Side-chain swaps in a nanobody against an XRE-family helix-turn-helix domain

The target is the XRE-family helix-turn-helix domain of a DNA-binding transcriptional regulator from Actinomycetes. The site is mostly helical, spanning an arginine-rich stretch, a short loop and the helices after it, plus part of the C-terminal helix.

Target: MSRVRAAQLPPVAVRRSIRRRANASLRDMGLTLGVSPMTVLRWEHGTSEPRLENAIAYRRLLDALHEATR

Starting nanobody: QVQLVESGGGSVQAGGSLRLSCAASGQTGSLSTAGWFRQAPGKEREGVAALIVTINVRYYADSVKGRFTVSLDNAKNTVYLQMNSLKPEDTALYYCAANLEGYDGDDDFDDVVYWGQGTQVTVSA

Backbone model:
């Protein structure tokens, strides 16, 4: 399904790297995605997984940050 | 410390346009992210658009992409949401939210986000 592909996330270590290279805080990510900064931290550590809708949004934000820093 | 005041809400027919404003006052030094959220009756609040100021990254929910534009006027400390091609499903209470620049660490910090009071947008068929 195209939504399942849109929800595919990079490996957890890469998620933190993308954010850090963009100089985006956990608070920036949380505000943008409508989740707490702690939730984003847990996603970066792999101690929780976003559900489909949050995974789609998170993937899109990570892609945008990666593109802005390429 | 920071107050956010929304304006520009109202009633409009489908296909119409509105521009929401969010004026920031007080200690507004370095805004880090500014965004717009909405909540319809009986539904969860959802993110609509956000701007990460320092890297000029704009983010939009799929339901509004291509129709809504978020922007910042630094001179006026005002965040805008331009809403075009409005649909009845866009009817909601719209909130502005922002945080200030701070540490970028992975520590447990308080989630300090400033919120406006909300402005109603009603789109009739």
């Amino acid at each position: 399904m195209s939504r399942v592909r849109a929800a595919q996330l990079p490996p957890v270590a890469v998620r933190r790297s993308i954010r850090r290279r963009a100089n985006a805080s956990l608070r920036d990510m949380g505000l943008t995605l409508g989740v707490s900064p702690m939730t984003v931290l847990r996603w970066e550590h792999g101690t929780s997984e976003p559900r489909l809708e949050n995974a789609i949004a998170y993937r899109r934000l990570l892609d945008a940050l990666h593109e802005a820093t390429r | 410390q920071v107050q956010l005041v929304e304006s520009g809400g109202g009633s409009v027919q489908a296909g119409g346009s509105l521009r929401l404003s969010c004026a920031a006052s007080g200690q507004t030094g370095s805004l880090s992210t500014a965004g717009w959220f909405r909540q319809a009756p009986g539904k969860e609040r959802e993110g609509v658009a956000a701007l990460i100021v320092t890297i000029n990254v704009r983010y939009y929910a799929d339901s509004v992409k291509g129709r809504f534009t978020v922007s910042l006027d630094n001179a006026k400390n005002t965040v805008y949401l331009q809403m075009n091609s409005l649909k009845p499903e866009d009817t909601a209470l719209y909130y502005c939210a922002a945080n200030l620049e701070g540490y970028d660490g992975d520590d447990d910090f308080d989630d300090v986000v400033y919120w406006g009071q909300g402005t109603q947008v009603t789109v009739s068929a």

All structures and binding outcomes here are computer predictions, with nothing measured at the bench. Numbering runs sequentially along each chain and follows no antibody scheme. Each variant is built on and compared with the parent, meaning the best design so far.

1. Introduced into the parent, D104E+D111V produces a predicted loss in binding. In the binder's CDR3, Asp104 forms a salt bridge with target Arg20 and rests against Ser25, while the longer Glu104 finds no lasting partner. Binder Asp111 touches target Pro37, but Val111 only grazes Arg27. Keeping a charge evidently doesn't guarantee keeping its salt bridge, though either swap could be responsible.

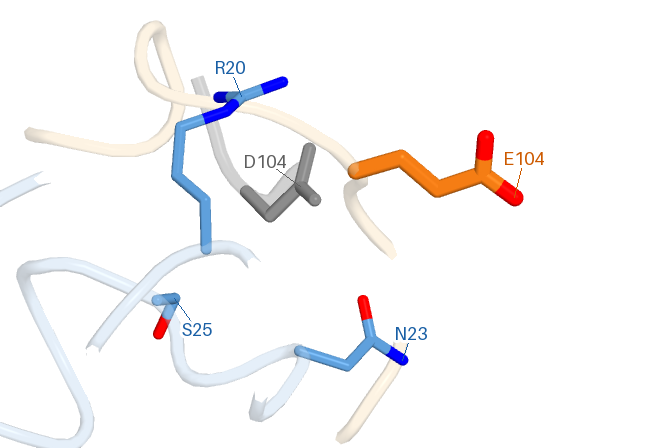
D104E near target Arg20, Asn23 and Ser25, with the old side chain gray, the new one orange and target residues blue. Throughout, dashed lines are the polar contacts of just the one model drawn; the discussion ignores those that don't recur across predictions.

2. In terms of binding, D106R presumably makes the binder inferior to the parent in the model. Asp106 in CDR3 pairs with target Arg16 and Arg19 and touches Leu26. Arg106 instead lies along target Asn23, Ala24 and Ser25, hydrogen-bonds to Asn23, bridges to Asp28 and holds Arg19 through its backbone. These contacts apparently can't replace an acid facing a cluster of positive charges.

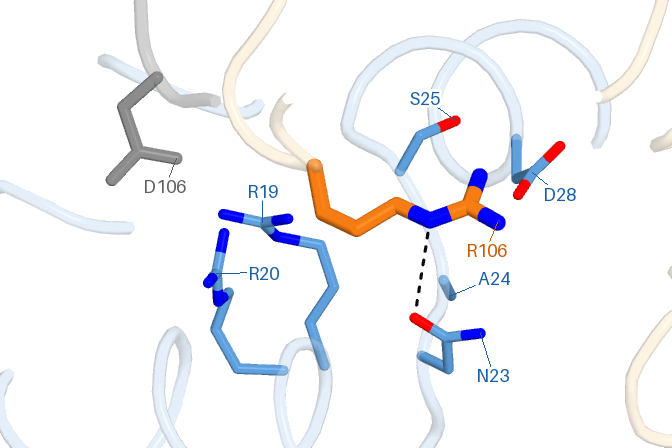
D106R with target Arg19, Arg20, Asn23 and Asp28, the old binder overlaid on the new pose.

3. According to the structural model, I55V+F109S increases binding. Val55 in CDR2 keeps the isoleucine's contact with target Ala22, and CDR3 position 109 has no persistent contact as either Phe or Ser. Nearby, binder Thr54 and Tyr59 gain hydrogen bonds to the backbones of target Ala22 and Ala57, respectively, and binder Val57 reaches target Ala64. The smaller valine may let CDR2 settle closer, but neither swap is tested alone. Both carry forward.

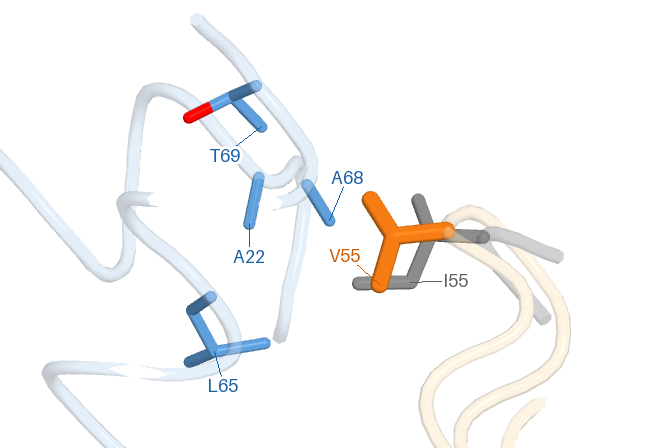
I55V beside target Ala22, Leu65, Ala68 and Thr69.

4. For the D108P variant, we'd expect binding to be stronger than the parent's. Asp108 in CDR3 puts a charge against the target's nonpolar Pro37, Met38 and Leu41. Pro108 covers the same patch and adds Leu26, while binder Asp104 and Asp107 gain backbone hydrogen bonds to target Arg27. Proline probably suits this greasy surface better and may also stiffen the loop in a useful shape. It joins the parent.

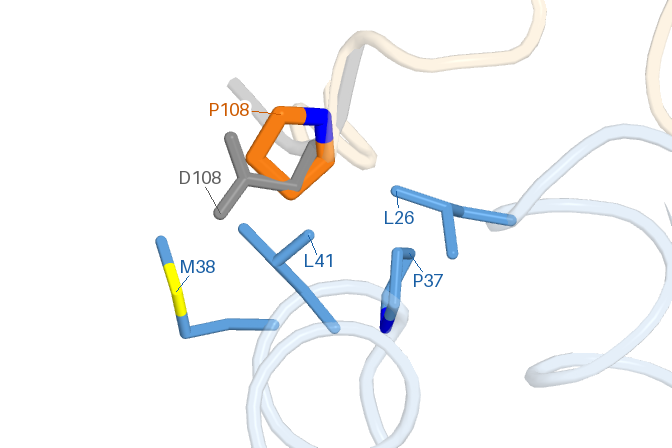
D108P against target Leu26, Pro37, Met38 and Leu41.

5. With D110I, the modelled complex is likely no different in tightness from the parent's. This CDR3 position trades contact with target Pro37 for Arg27. Binder Asp111 takes over at Pro37 and Tyr103 also meets Arg27, but binder Asp107 loses its backbone bond to that arginine. The gains and losses seem to cancel, and Asp110 stays.

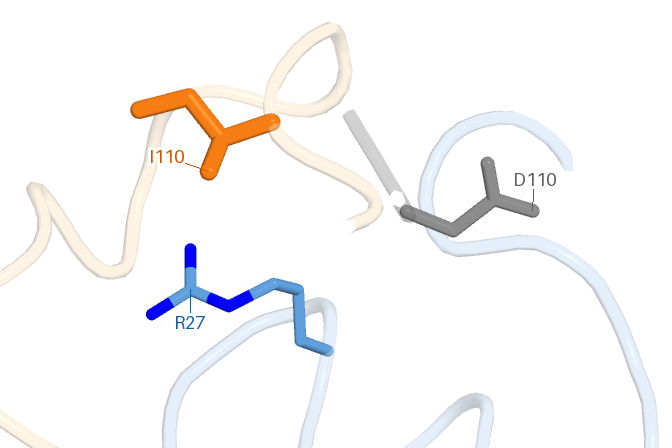
D110I near target Arg27, with the old binder superimposed on the new pose.

6. Added to the parent, I52L+N99Y produces a large predicted loss in binding. In CDR2, Leu52 sits against target Thr32, which Ile52 only brushes. In CDR3, Tyr99 leans on target Arg27 and Leu31 but gives up Asn99's hydrogen bond to Asp28. The hydrogen bonds from binder Thr54, Asp104 and Asp107 go too. The ring may be too bulky here, although the leucine could contribute.

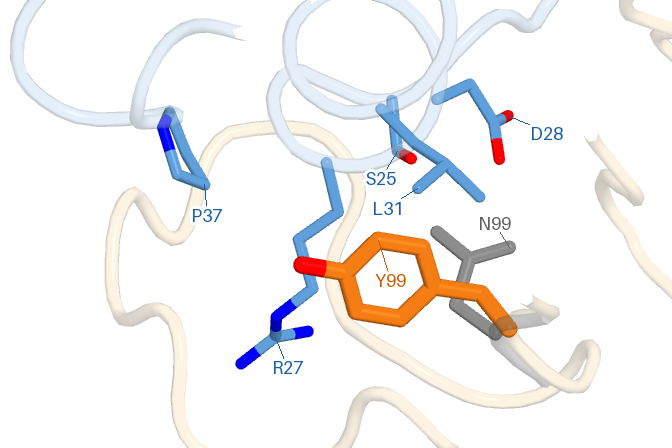
N99Y among target Arg27, Asp28, Leu31 and Pro37.

7. As a binder, S32V+T54G is predicted to be far inferior to the parent. Valine can't make the hydrogen bond from CDR1 Ser32 to target Asp28, and glycine drops the one from CDR2 Thr54 to the backbone of target Ala22. CDR3 also loses its backbone bonds to target Arg27. The small hydroxyl side chains look like anchors, though their separate contributions are unknown.

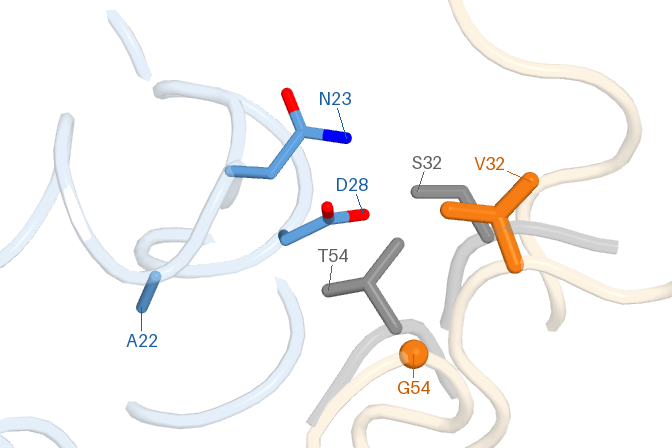
T54G and S32V with target Ala22, Asn23 and Asp28.

8. According to the model, S32F+D106Y sharply decreases binding. In the parent, CDR1 Ser32 bonds to target Asp28, and CDR3 Asp106 now bridges to target Arg16, Arg19 and Arg20. The variant can't be placed reliably on the target, so there are no new contacts to interpret. Putting large aromatics at both polar positions plausibly costs fit as well as charge pairing.

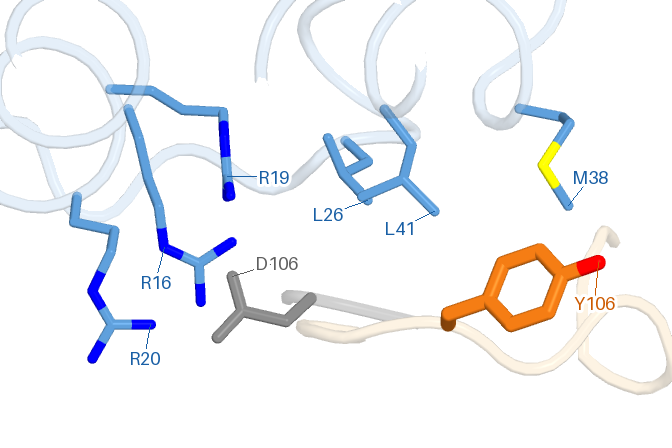
D106Y near target Arg16, Arg19 and Arg20, with the variant laid onto the earlier design's pose.

9. For V57A, we'd expect much weaker binding than the parent's. Val57 in CDR2 nestles against Ala64 and Leu65 on the target's C-terminal helix, which alanine hardly reaches. Binder Ile52, Val55 and Asp62 pick up contacts, but Thr54 and Tyr59 lose their hydrogen bonds to the target backbone. This lone swap suggests that valine's nonpolar bulk seats the surrounding loop.

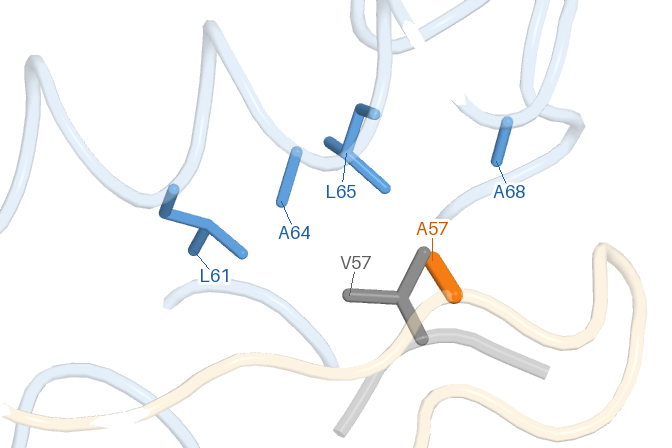
V57A facing target Leu61, Ala64, Leu65 and Ala68.

10. The predicted complex with G105S+D106S is much looser than the parent's. In CDR3, Gly105 uses its backbone to hydrogen-bond with target Arg19 and the backbone of Leu26, while Asp106 engages the arginine cluster. Neither serine stays in contact, and the neighboring backbone bonds to target Arg27 disappear. Losing the charge is a plausible cause, but Ser105 may also disturb the turn.

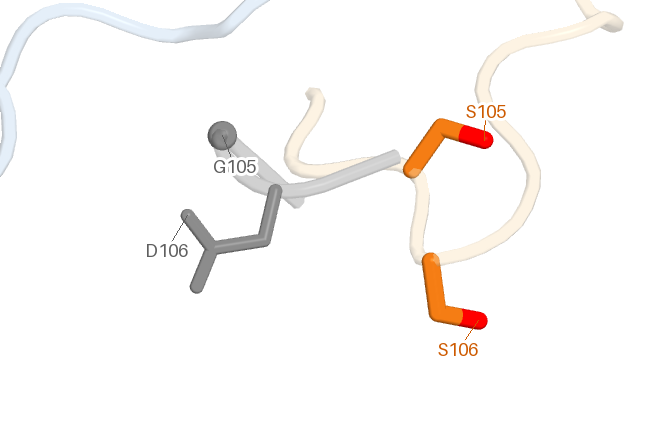
D106S and G105S, with the old binder overlaid on the new pose and no target residue near enough to draw.

11. Introduced into the parent, D107N+P108S produces a predicted loss in binding. In CDR3, Asn107 lacks Asp107's backbone bond to target Arg27, and binder Asp104 loses its own. Ser108 still meets target Pro37, Met38 and Leu41, but not Leu26. This roughly undoes the contacts that came with proline, which fits a role for the ring without clearing Asn107.

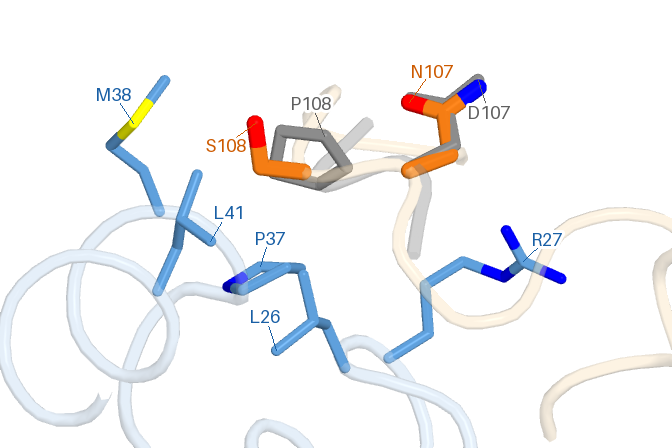
P108S and D107N with target Leu26, Arg27, Pro37, Met38 and Leu41.

12. In terms of binding, V57K+D106N is predicted to leave the binder far behind the parent. No dependable binding pose emerges. Lysine puts a charge where CDR2 Val57 meets target Ala64 and Leu65, and asparagine removes the charge that CDR3 Asp106 offers to target Arg16, Arg19 and Arg20. Either mismatch could account for the result.

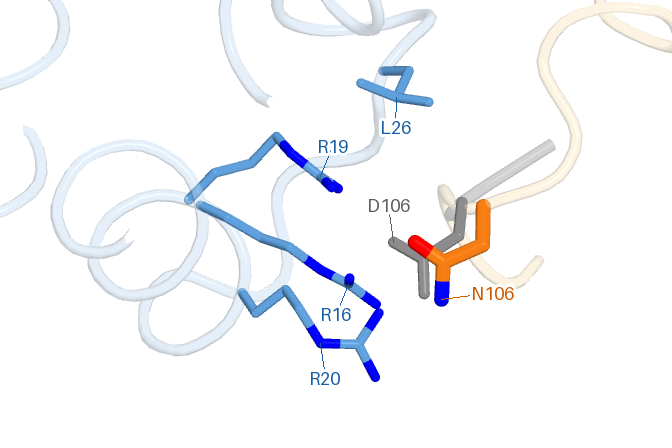
D106N beside target Arg16, Arg19, Arg20 and Leu26.

13. According to the structural model, S32H decreases binding. His32 in CDR1 keeps serine's hydrogen bond to target Asp28 and adds contact with it, and binder Tyr59 gains a hydrogen bond to target Arg60. The contacts don't explain the drop. A preference for a small side chain would fit the valine and phenylalanine variants too.

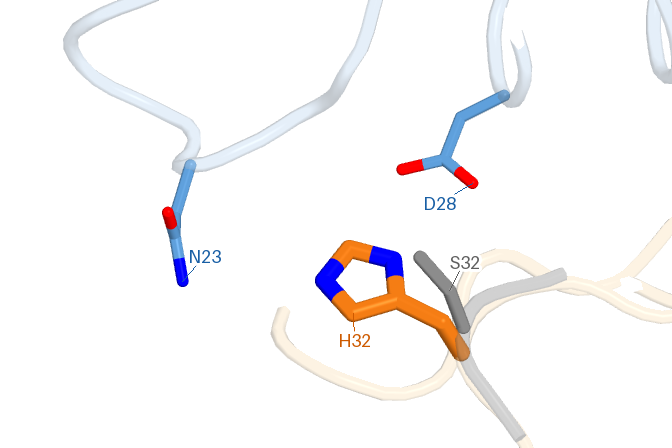
S32H next to target Asn23 and Asp28.

14. For T33A+N99T, we'd expect stronger binding than the parent's. Ala33 in CDR1 still touches target Asp28, but gives up threonine's hydrogen bond to it and the contact with Leu31. Thr99 in CDR3 keeps asparagine's hydrogen bond to target Asp28 and also rests against Arg27. Smaller residues may fit better around the aspartate, though the credit can't be divided. Both swaps enter the parent.

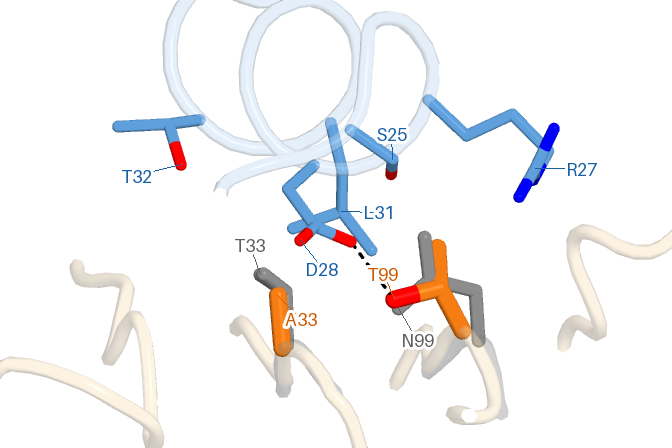
N99T and T33A around target Arg27, Asp28 and Leu31.

15. The modelled complex with V112G+V113I is about as tight as the parent's. Both CDR3 valines lie against target Arg27. Gly112 loses that contact, Ile113 keeps it and extends to target Pro37, and binder Asp111 gains a backbone bond to Arg27. These changes may offset each other, and the valines stay.

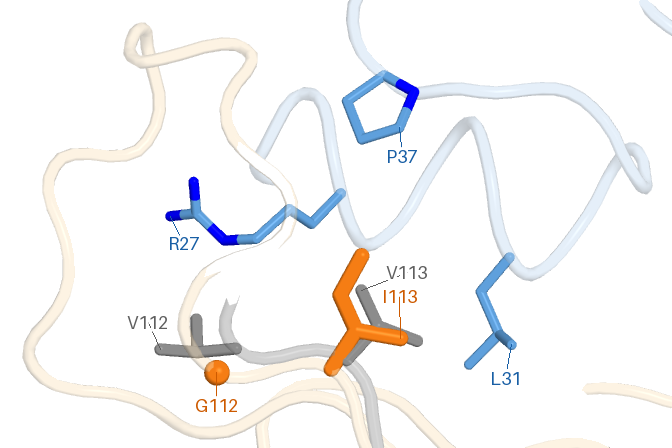
V113I and V112G near target Arg27, Leu31 and Pro37.

16. Introduced into the parent, G105P+V113I produces no net change in predicted binding. In CDR3, Pro105 preserves glycine's backbone bonds to target Arg19 and Leu26 and adds contact with Ser25, while Ile113 again reaches beyond Arg27 to Pro37. Position 105 therefore seems to depend more on backbone placement than on being glycine. Neither swap is kept.

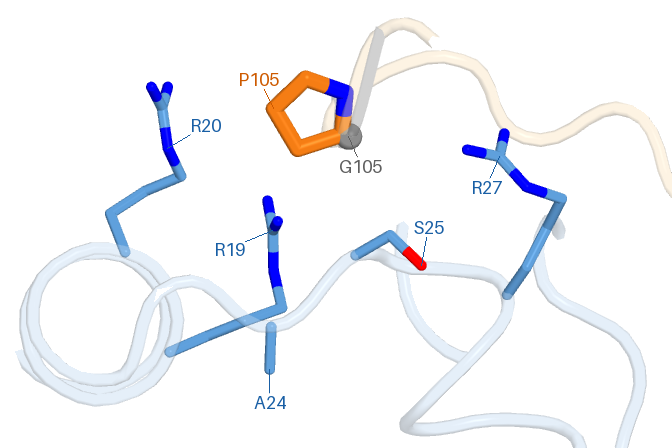
G105P with target Arg19, Arg20, Ser25 and Arg27.

The best design overall is variant 14, carrying T33A+I55V+N99T+D108P+F109S. It is predicted to bind far better than the starting nanobody, with a confidently modelled interface.

Final nanobody: QVQLVESGGGSVQAGGSLRLSCAASGQTGSLSAAGWFRQAPGKEREGVAALIVTVNVRYYADSVKGRFTVSLDNAKNTVYLQMNSLKPEDTALYYCAATLEGYDGDDPSDDVVYWGQGTQVTVSA

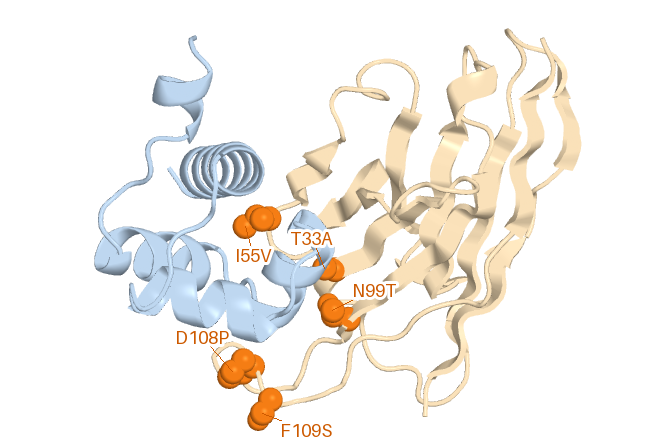
The final complex, with the target pale blue, the binder pale orange and side chains changed from the start as orange spheres.

In CDR3, the predictions favor an acid at binder position 106 facing target Arg19 and Arg20, and proline at 108 against target Leu26, Pro37, Met38 and Leu41. Between and around them, binder residues 104, 105 and 107 should keep their backbone bonds to target Arg19, Leu26 and Arg27. Around target Asp28, they favor small side chains: Ser32 and Thr99 as hydrogen-bond donors, with Ala33 alongside.

In CDR2, they favor nonpolar Val57 against target Ala64 and Leu65, compact Val55 by target Ala22, and the hydroxyls of Thr54 and Tyr59 bonded to the target backbone. The binder's framework helps too, with Phe37 on target Leu31 and Asp62 paired with target Arg60, though neither is varied here.

The predictions argue against reversing or removing the charge at binder position 106, shrinking or charging 57, and adding bulk at 32 or 99, though some of that evidence comes from paired swaps. Binder positions 110, 112 and 113 look more forgiving, but extra contacts there bring no predicted gain.